Designing an antibody Fv against a Flavobacteriia signal transducing protein

The target is a signal transducing protein from Flavobacteriia.

Target sequence: MKKEHENLKFVTLETFSNLWTAEVVKNRLMEEGIRAHIANPYVNYSFGPTVLEGFRLQVEQDQFLKALNIYKNTLQD

Starting Fv, with each chain numbered sequentially: VH: QVQLQESGAGLVKPSETLSLTCGVAGGILPGFWESWIRQPPGKGLEWIGEINEEGTTNYNPSLKSRVTISVDTSKSQFSLKLSSVTAADTAVYYCARTLHTYSSYGLVLYWGQGTLVTVSS VL: DIQMTQSPSILSASVGDRVTITCRASQSIGKNLAWYQQKPGKAPTLVIYDTSNKMSGVPSRFSGTESGTEFTLTISSLQPDDFATYYCQQTYSYPLTFGQGTKLEIK

All structures and binding effects here are computed by a model rather than measured.

1. The first trial makes light-chain Y92R in CDR-L3, where the tyrosine only grazes target M1. Predicted binding is about unchanged, so the starting design remains the parent, the best design so far on which each trial is built. The arginine finds no steady partner, and the Fv shifts its pose. The tyrosine's glancing contact appears to contribute little.

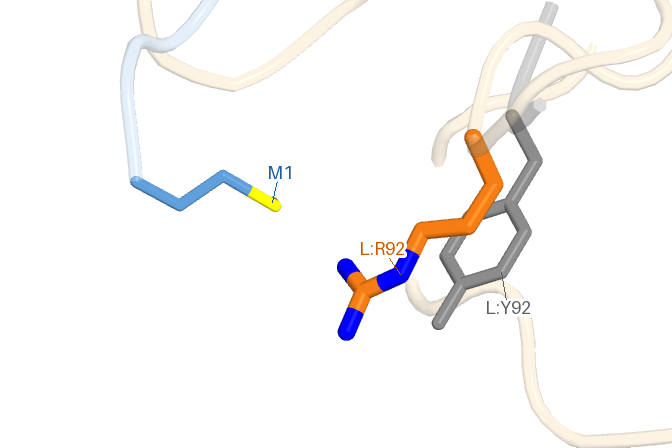
Light-chain Y92R is shown near target M1, with the old side chain in gray, the new one in orange and the target in blue. Only one of the repeated predictions is pictured each time, with dashes for its possible hydrogen bonds; the text counts only contacts that most of the models share.

2. Heavy-chain H100N and L109F both lie in CDR-H3. H100 makes a backbone hydrogen bond to target Q61, and L109 rests against F64 and L65 on a target helix. The pair is computed to be favorable and becomes the parent. Both new residues keep those contacts, while heavy-chain Q1 gains a backbone hydrogen bond to target E14 and light-chain M55 meets target N69. The larger phenylalanine may cover the hydrophobic patch better, but neither mutation is tested alone.

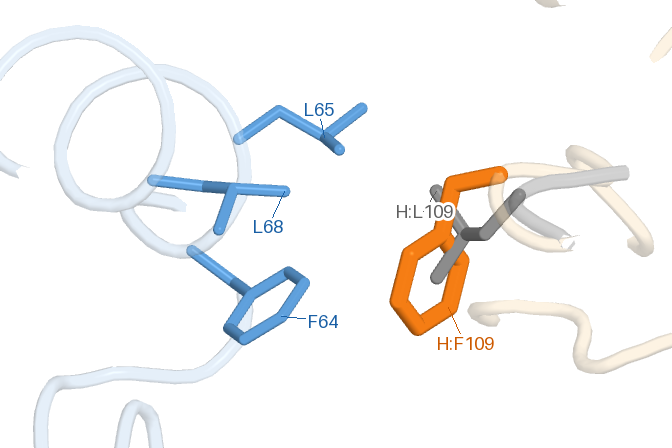
Heavy-chain L109F is shown with target F64, L65 and L68.

3. Heavy-chain Y105R replaces a CDR-H3 tyrosine that just brushes target K3. By the score, the variant is level with the parent, which is retained. The arginine makes no lasting contact, suggesting that this position is peripheral enough to accept either a ring or a positive charge.

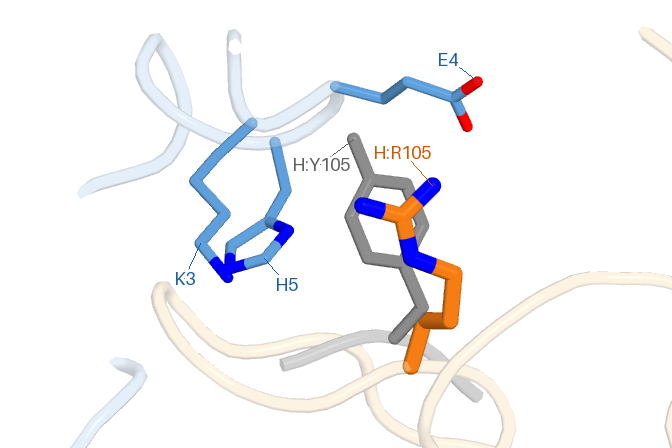
Heavy-chain Y105R appears beside target K3, E4 and H5.

4. This trial combines heavy-chain T101H with light-chain K54L, S56Y and Y92W. T101 touches target D62, and Y92 touches target M1. In CDR-L2, K54 and S56 make backbone hydrogen bonds to target N69, and S56 also lies against N69 and hydrogen-bonds to target N73. The set is computed to be neutral and is not kept. H101 still touches target D62, W92 meets target K2, and Y56 reaches target K72 but loses the bond to N73. Gains and losses elsewhere may also cancel. Both backbone bonds to N69 survive, a reminder that main-chain contacts can outlast a change of side chain.

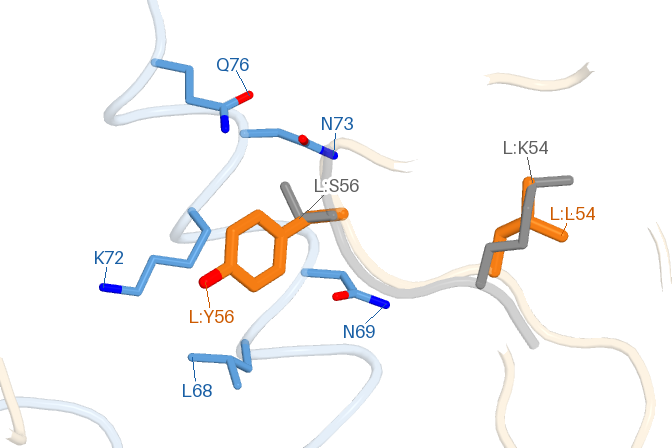
Light-chain S56Y and K54L are drawn with target L68, N69, K72, N73 and Q76.

5. Heavy-chain L99N puts a polar amide in place of a CDR-H3 leucine that sits against target F64 and L65. The mutation is predicted neither to boost nor to diminish binding appreciably, and the parent stays. Asparagine keeps both contacts and adds a hydrogen bond to target Q61. Among other shifts, heavy-chain F109 loses target L65 while light-chain M55 gains it. The new bond may only repay the cost of placing a polar group on a hydrophobic surface.

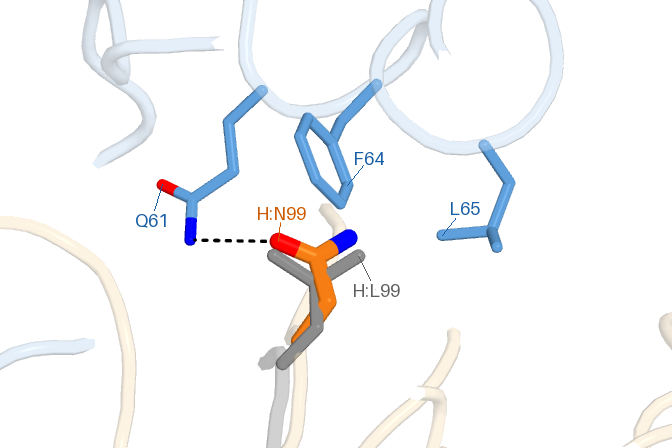
Heavy-chain L99N is shown with target Q61, F64 and L65.

6. Heavy-chain G31A, F32I and L99R are tried with light-chain S56G. In CDR-H1, G31 makes a backbone hydrogen bond to target Q61, and F32 covers target V11 and F64. L99 contacts target F64 and L65, while S56 engages target N69 and N73. The variant is far inferior by the score and is dropped. The model cannot place it on the target with confidence, so no new contacts can be read. Losing an aromatic ring and bringing a charge onto the hydrophobic patch are plausible causes, though any of the four mutations could contribute.

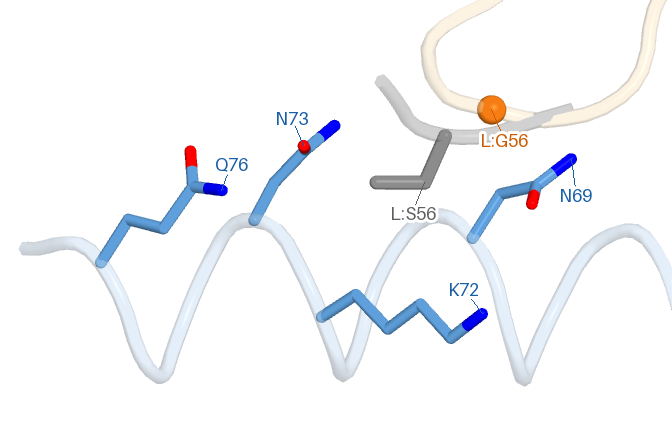
Light-chain S56G appears with target N69, K72, N73 and Q76.

7. Heavy-chain Y102A, Y105K and L107V, all in CDR-H3, accompany light-chain M55N. Y102 bonds through its backbone to target D62, Y105 grazes target K3, L107 leans on target L65, and M55 touches target N69. Together the mutations are predicted to diminish binding greatly, and the parent stands. No reliable pose emerges. Shortening the nonpolar side chains at heavy-chain 107 and light-chain 55 may loosen the fit along the helix, but their effects cannot be separated from the others.

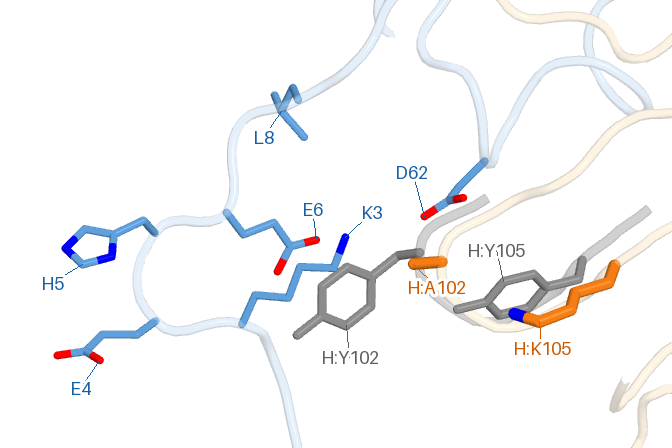
Heavy-chain Y102A and Y105K are drawn with target K3, E4, H5, E6, L8 and D62.

8. Heavy-chain F32Y and L107W enlarge two residues on the hydrophobic patch, where F32 meets target V11 and F64 and L107 meets target L65. The combination is computed to be strongly unfavorable and is discarded. Its placement on the target is uncertain. One reading is that the patch lacks room for the added hydroxyl, the bulky indole or both.

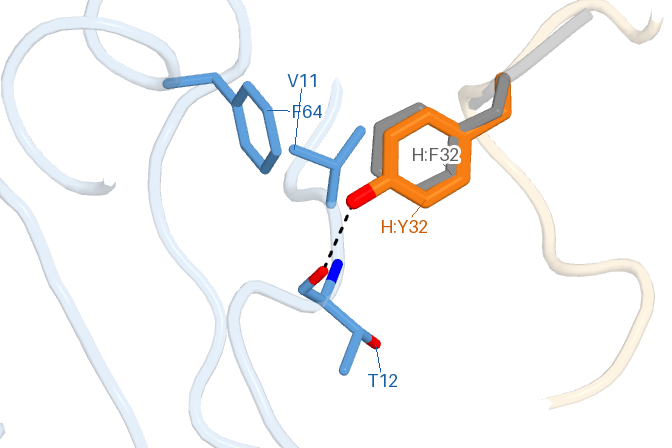
Heavy-chain F32Y is shown beside target V11, T12 and F64.

9. Heavy-chain Y110V removes a ring at the end of CDR-H3 that lightly touches target L68 and K72. The computed effect is negligible, so the parent keeps its tyrosine. Valine has no steady contact with the target, which suggests that the ring supplies little despite lying close to the helix.

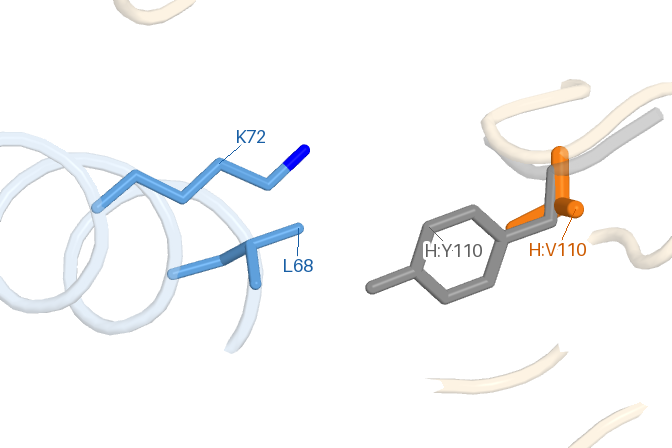
Heavy-chain Y110V appears with target L68 and K72.

10. Heavy-chain Y102S substitutes a small polar residue for a tyrosine whose steady contact is a backbone hydrogen bond to target D62. The mutation is predicted to boost binding and is carried forward. Serine preserves the backbone bond and adds a side-chain hydrogen bond to the same aspartate. A hydroxyl held close to the main chain is well suited to reach that carboxylate, and the added bond is the likely source of the gain.

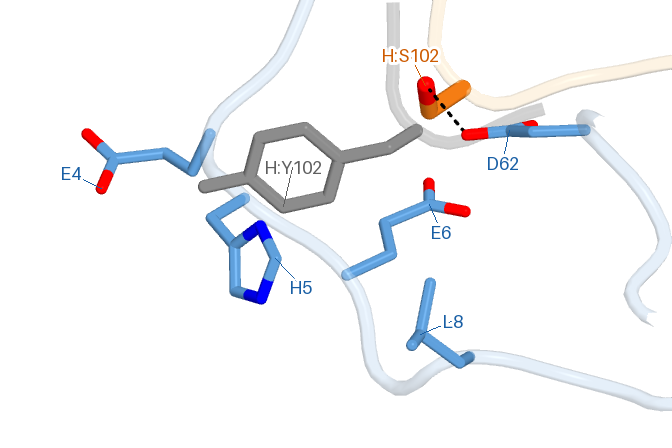
Heavy-chain Y102S is drawn with target E4, H5, E6, L8 and D62.

11. Heavy-chain S102Q lengthens the residue that now holds target D62 through both backbone and side chain. The result is inferior by the score, and serine stays. Glutamine keeps the backbone bond and reaches target L8, but the side-chain bond to D62 disappears. Tyrosine, serine and glutamine can all donate hydrogen bonds, so the preference for serine probably reflects where its short side chain puts the donor.

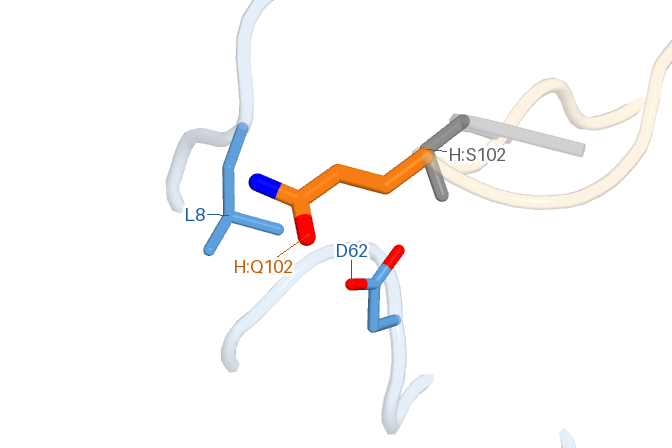
Heavy-chain S102Q is shown with target L8 and D62.

12. Heavy-chain S103P in CDR-H3 is paired with light-chain Y92R. In this parent both old residues contact target K2, S103 by a backbone hydrogen bond and Y92 by packing. The pair is computed to be unfavorable and is not adopted. Neither new residue keeps a steady contact, and heavy-chain S102 loses its side-chain bond to target D62. Proline restricts the backbone and may displace its neighbor. The neutral result for Y92R in trial 1 also points toward the proline, although that trial uses a different parent.

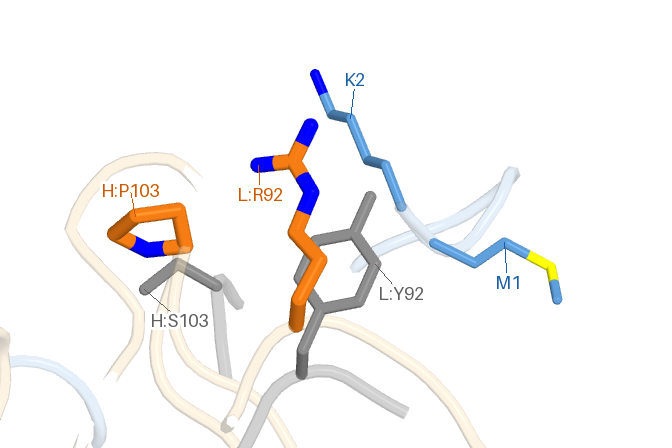
Light-chain Y92R and heavy-chain S103P appear with target M1 and K2.

13. This trial makes heavy-chain G31A and F109P. G31 now only skims target V11 and Q61, whereas F109 lies against target F64 and L65. The mutations are predicted to diminish binding sharply, leaving the parent in place. The model finds no dependable arrangement for the complex. Proline removes the aromatic surface and could distort CDR-H3, but G31A also occurs in trial 6 and may carry its own cost.

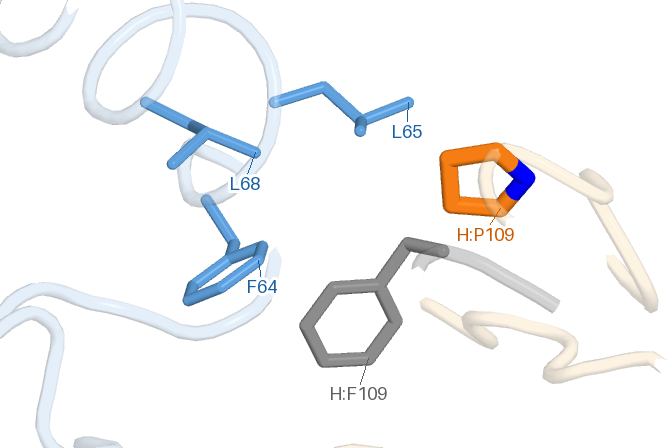
Heavy-chain F109P is drawn with target F64, L65 and L68.

14. Heavy-chain G31W and S103Q replace the glycine that skims target V11 and Q61 and the serine whose backbone bonds to target K2. By the score this variant is far inferior, and it is set aside. Tryptophan rests on target V11 and hydrogen-bonds to the backbone of target F10, while glutamine has no steady contact. These contacts do not readily explain so large a drop. Glycine may permit a CDR-H1 shape that other residues disfavor, but no trial isolates it.

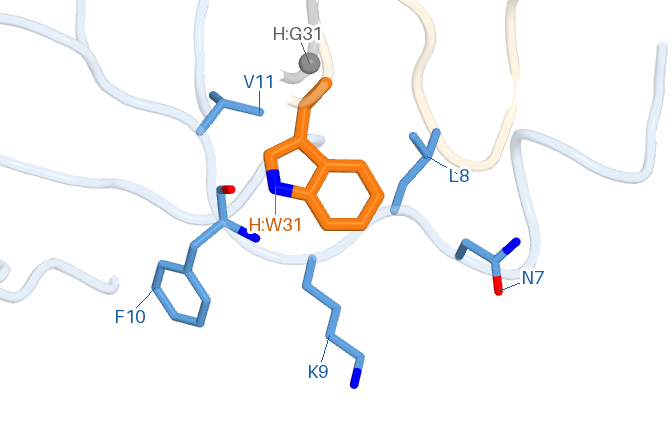
Heavy-chain G31W is shown with target N7, L8, K9, F10 and V11.

15. Heavy-chain N52D in CDR-H2 joins heavy-chain T98S, L99I and L107I in CDR-H3. N52 and T98 have no steady target contact, L99 touches target F64 and L65, and L107 touches L65. The combination is superior by the score and becomes the parent. I99 keeps its partners and adds target Q61, I107 stays on L65, and heavy-chain F109 extends to target L68. Isoleucine has leucine's size but branches nearer the backbone, which may refine the fit against the helix. D52 and S98 still make no steady contact, yet they could influence loop shape, so the credit belongs to the set.

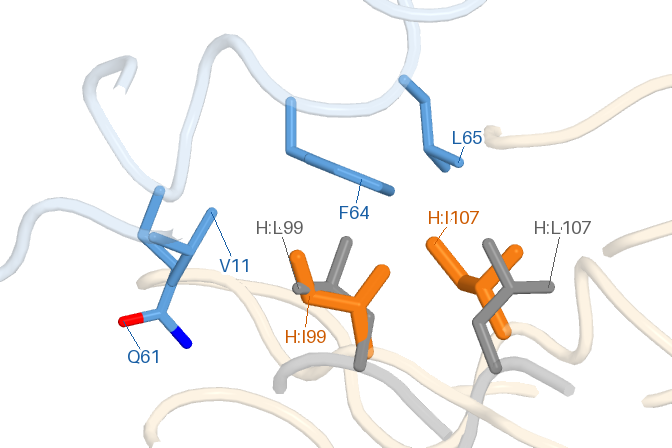
Heavy-chain L99I and L107I appear with target V11, Q61, F64 and L65.

16. Heavy-chain G31A, S102A and F109L are combined with light-chain S56R. G31 grazes target V11 and Q61, S102 bonds to target D62, and F109 spans target F64, L65 and L68. S56 hydrogen-bonds to target N69 and N73 and lies against N69 and K72. The set is computed to be highly unfavorable and is rejected. There is no trustworthy pose to inspect. Alanine lacks the hydroxyl that bonds to D62, and F109L reverses part of trial 2, so several losses may add together.

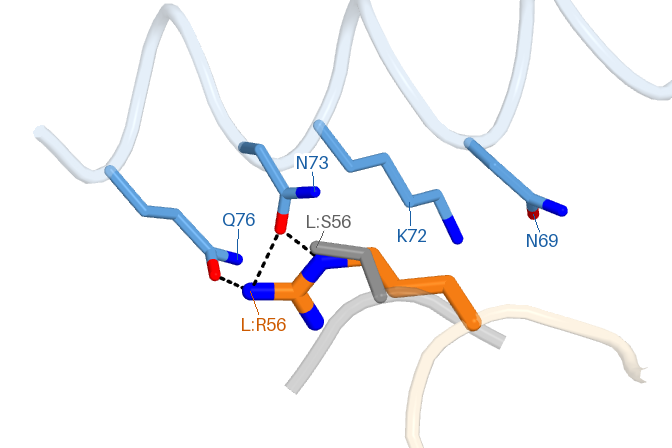
Light-chain S56R is drawn with target N69, K72, N73 and Q76.

17. Heavy-chain I99T is tried with light-chain M55Y. I99 contacts target Q61, F64 and L65, and M55 rests on target N69. The pair is predicted to diminish binding by a wide margin, and the parent is retained. Threonine keeps only L65. Tyrosine meets target L68 and hydrogen-bonds to target K72, but the bonds from light-chain K54 to target N69 and from light-chain S56 to target N73 vanish. Polarity alone is an unlikely explanation, since asparagine at heavy-chain 99 is tolerated in trial 5, where it retains contact with F64. Reduced packing, a displaced CDR-L2 or both may be responsible.

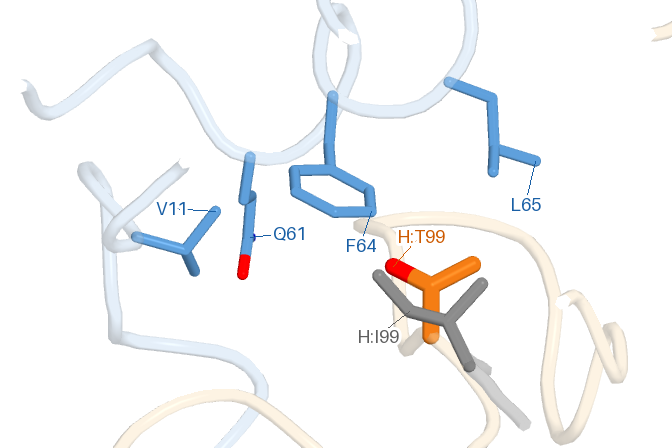
Heavy-chain I99T is shown with target V11, Q61, F64 and L65.

The best design overall comes from trial 15. It carries heavy-chain N52D, T98S, L99I, H100N, Y102S, L107I and L109F, with the light chain unchanged. It is far superior to the start by the score, and its interface is predicted with moderate confidence.

Final Fv: VH: QVQLQESGAGLVKPSETLSLTCGVAGGILPGFWESWIRQPPGKGLEWIGEIDEEGTTNYNPSLKSRVTISVDTSKSQFSLKLSSVTAADTAVYYCARSINTSSSYGIVFYWGQGTLVTVSS VL: DIQMTQSPSILSASVGDRVTITCRASQSIGKNLAWYQQKPGKAPTLVIYDTSNKMSGVPSRFSGTESGTEFTLTISSLQPDDFATYYCQQTYSYPLTFGQGTKLEIK

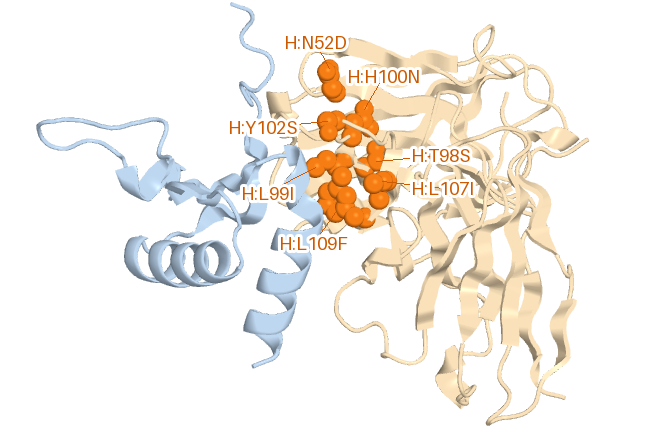
The whole final complex shows the target in pale blue and the binder in pale orange, with side chains that differ from the start as orange spheres.

The predictions favor a binder that covers the target's hydrophobic patch, formed by helical F64, L65 and L68 and the strand residue V11, with closely fitting nonpolar side chains. Heavy-chain F32 and F109 supply aromatic rings, heavy-chain I99 and I107 supply branched aliphatic surfaces, and light-chain Y49 adds contact with target L65.

Around this patch, the predictions favor well-placed hydrogen bonds. The clearest preference is for serine at heavy-chain 102, where backbone and hydroxyl both engage target D62. Heavy-chain N100 holds target Q61 through its backbone, light-chain K54 and S56 do the same for target N69, and S56 also bonds to target N73. The single mutations tried at heavy-chain 105 and 110 and light-chain 92 make little difference.

The predictions disfavor the longer side chains tried at heavy-chain 102. With less certainty, because the mutations come in groups, they also argue against replacing heavy-chain G31 or F32 or light-chain M55. The same caution applies in CDR-H3 to arginine or threonine at 99, valine or tryptophan at 107, and proline at 103 or 109.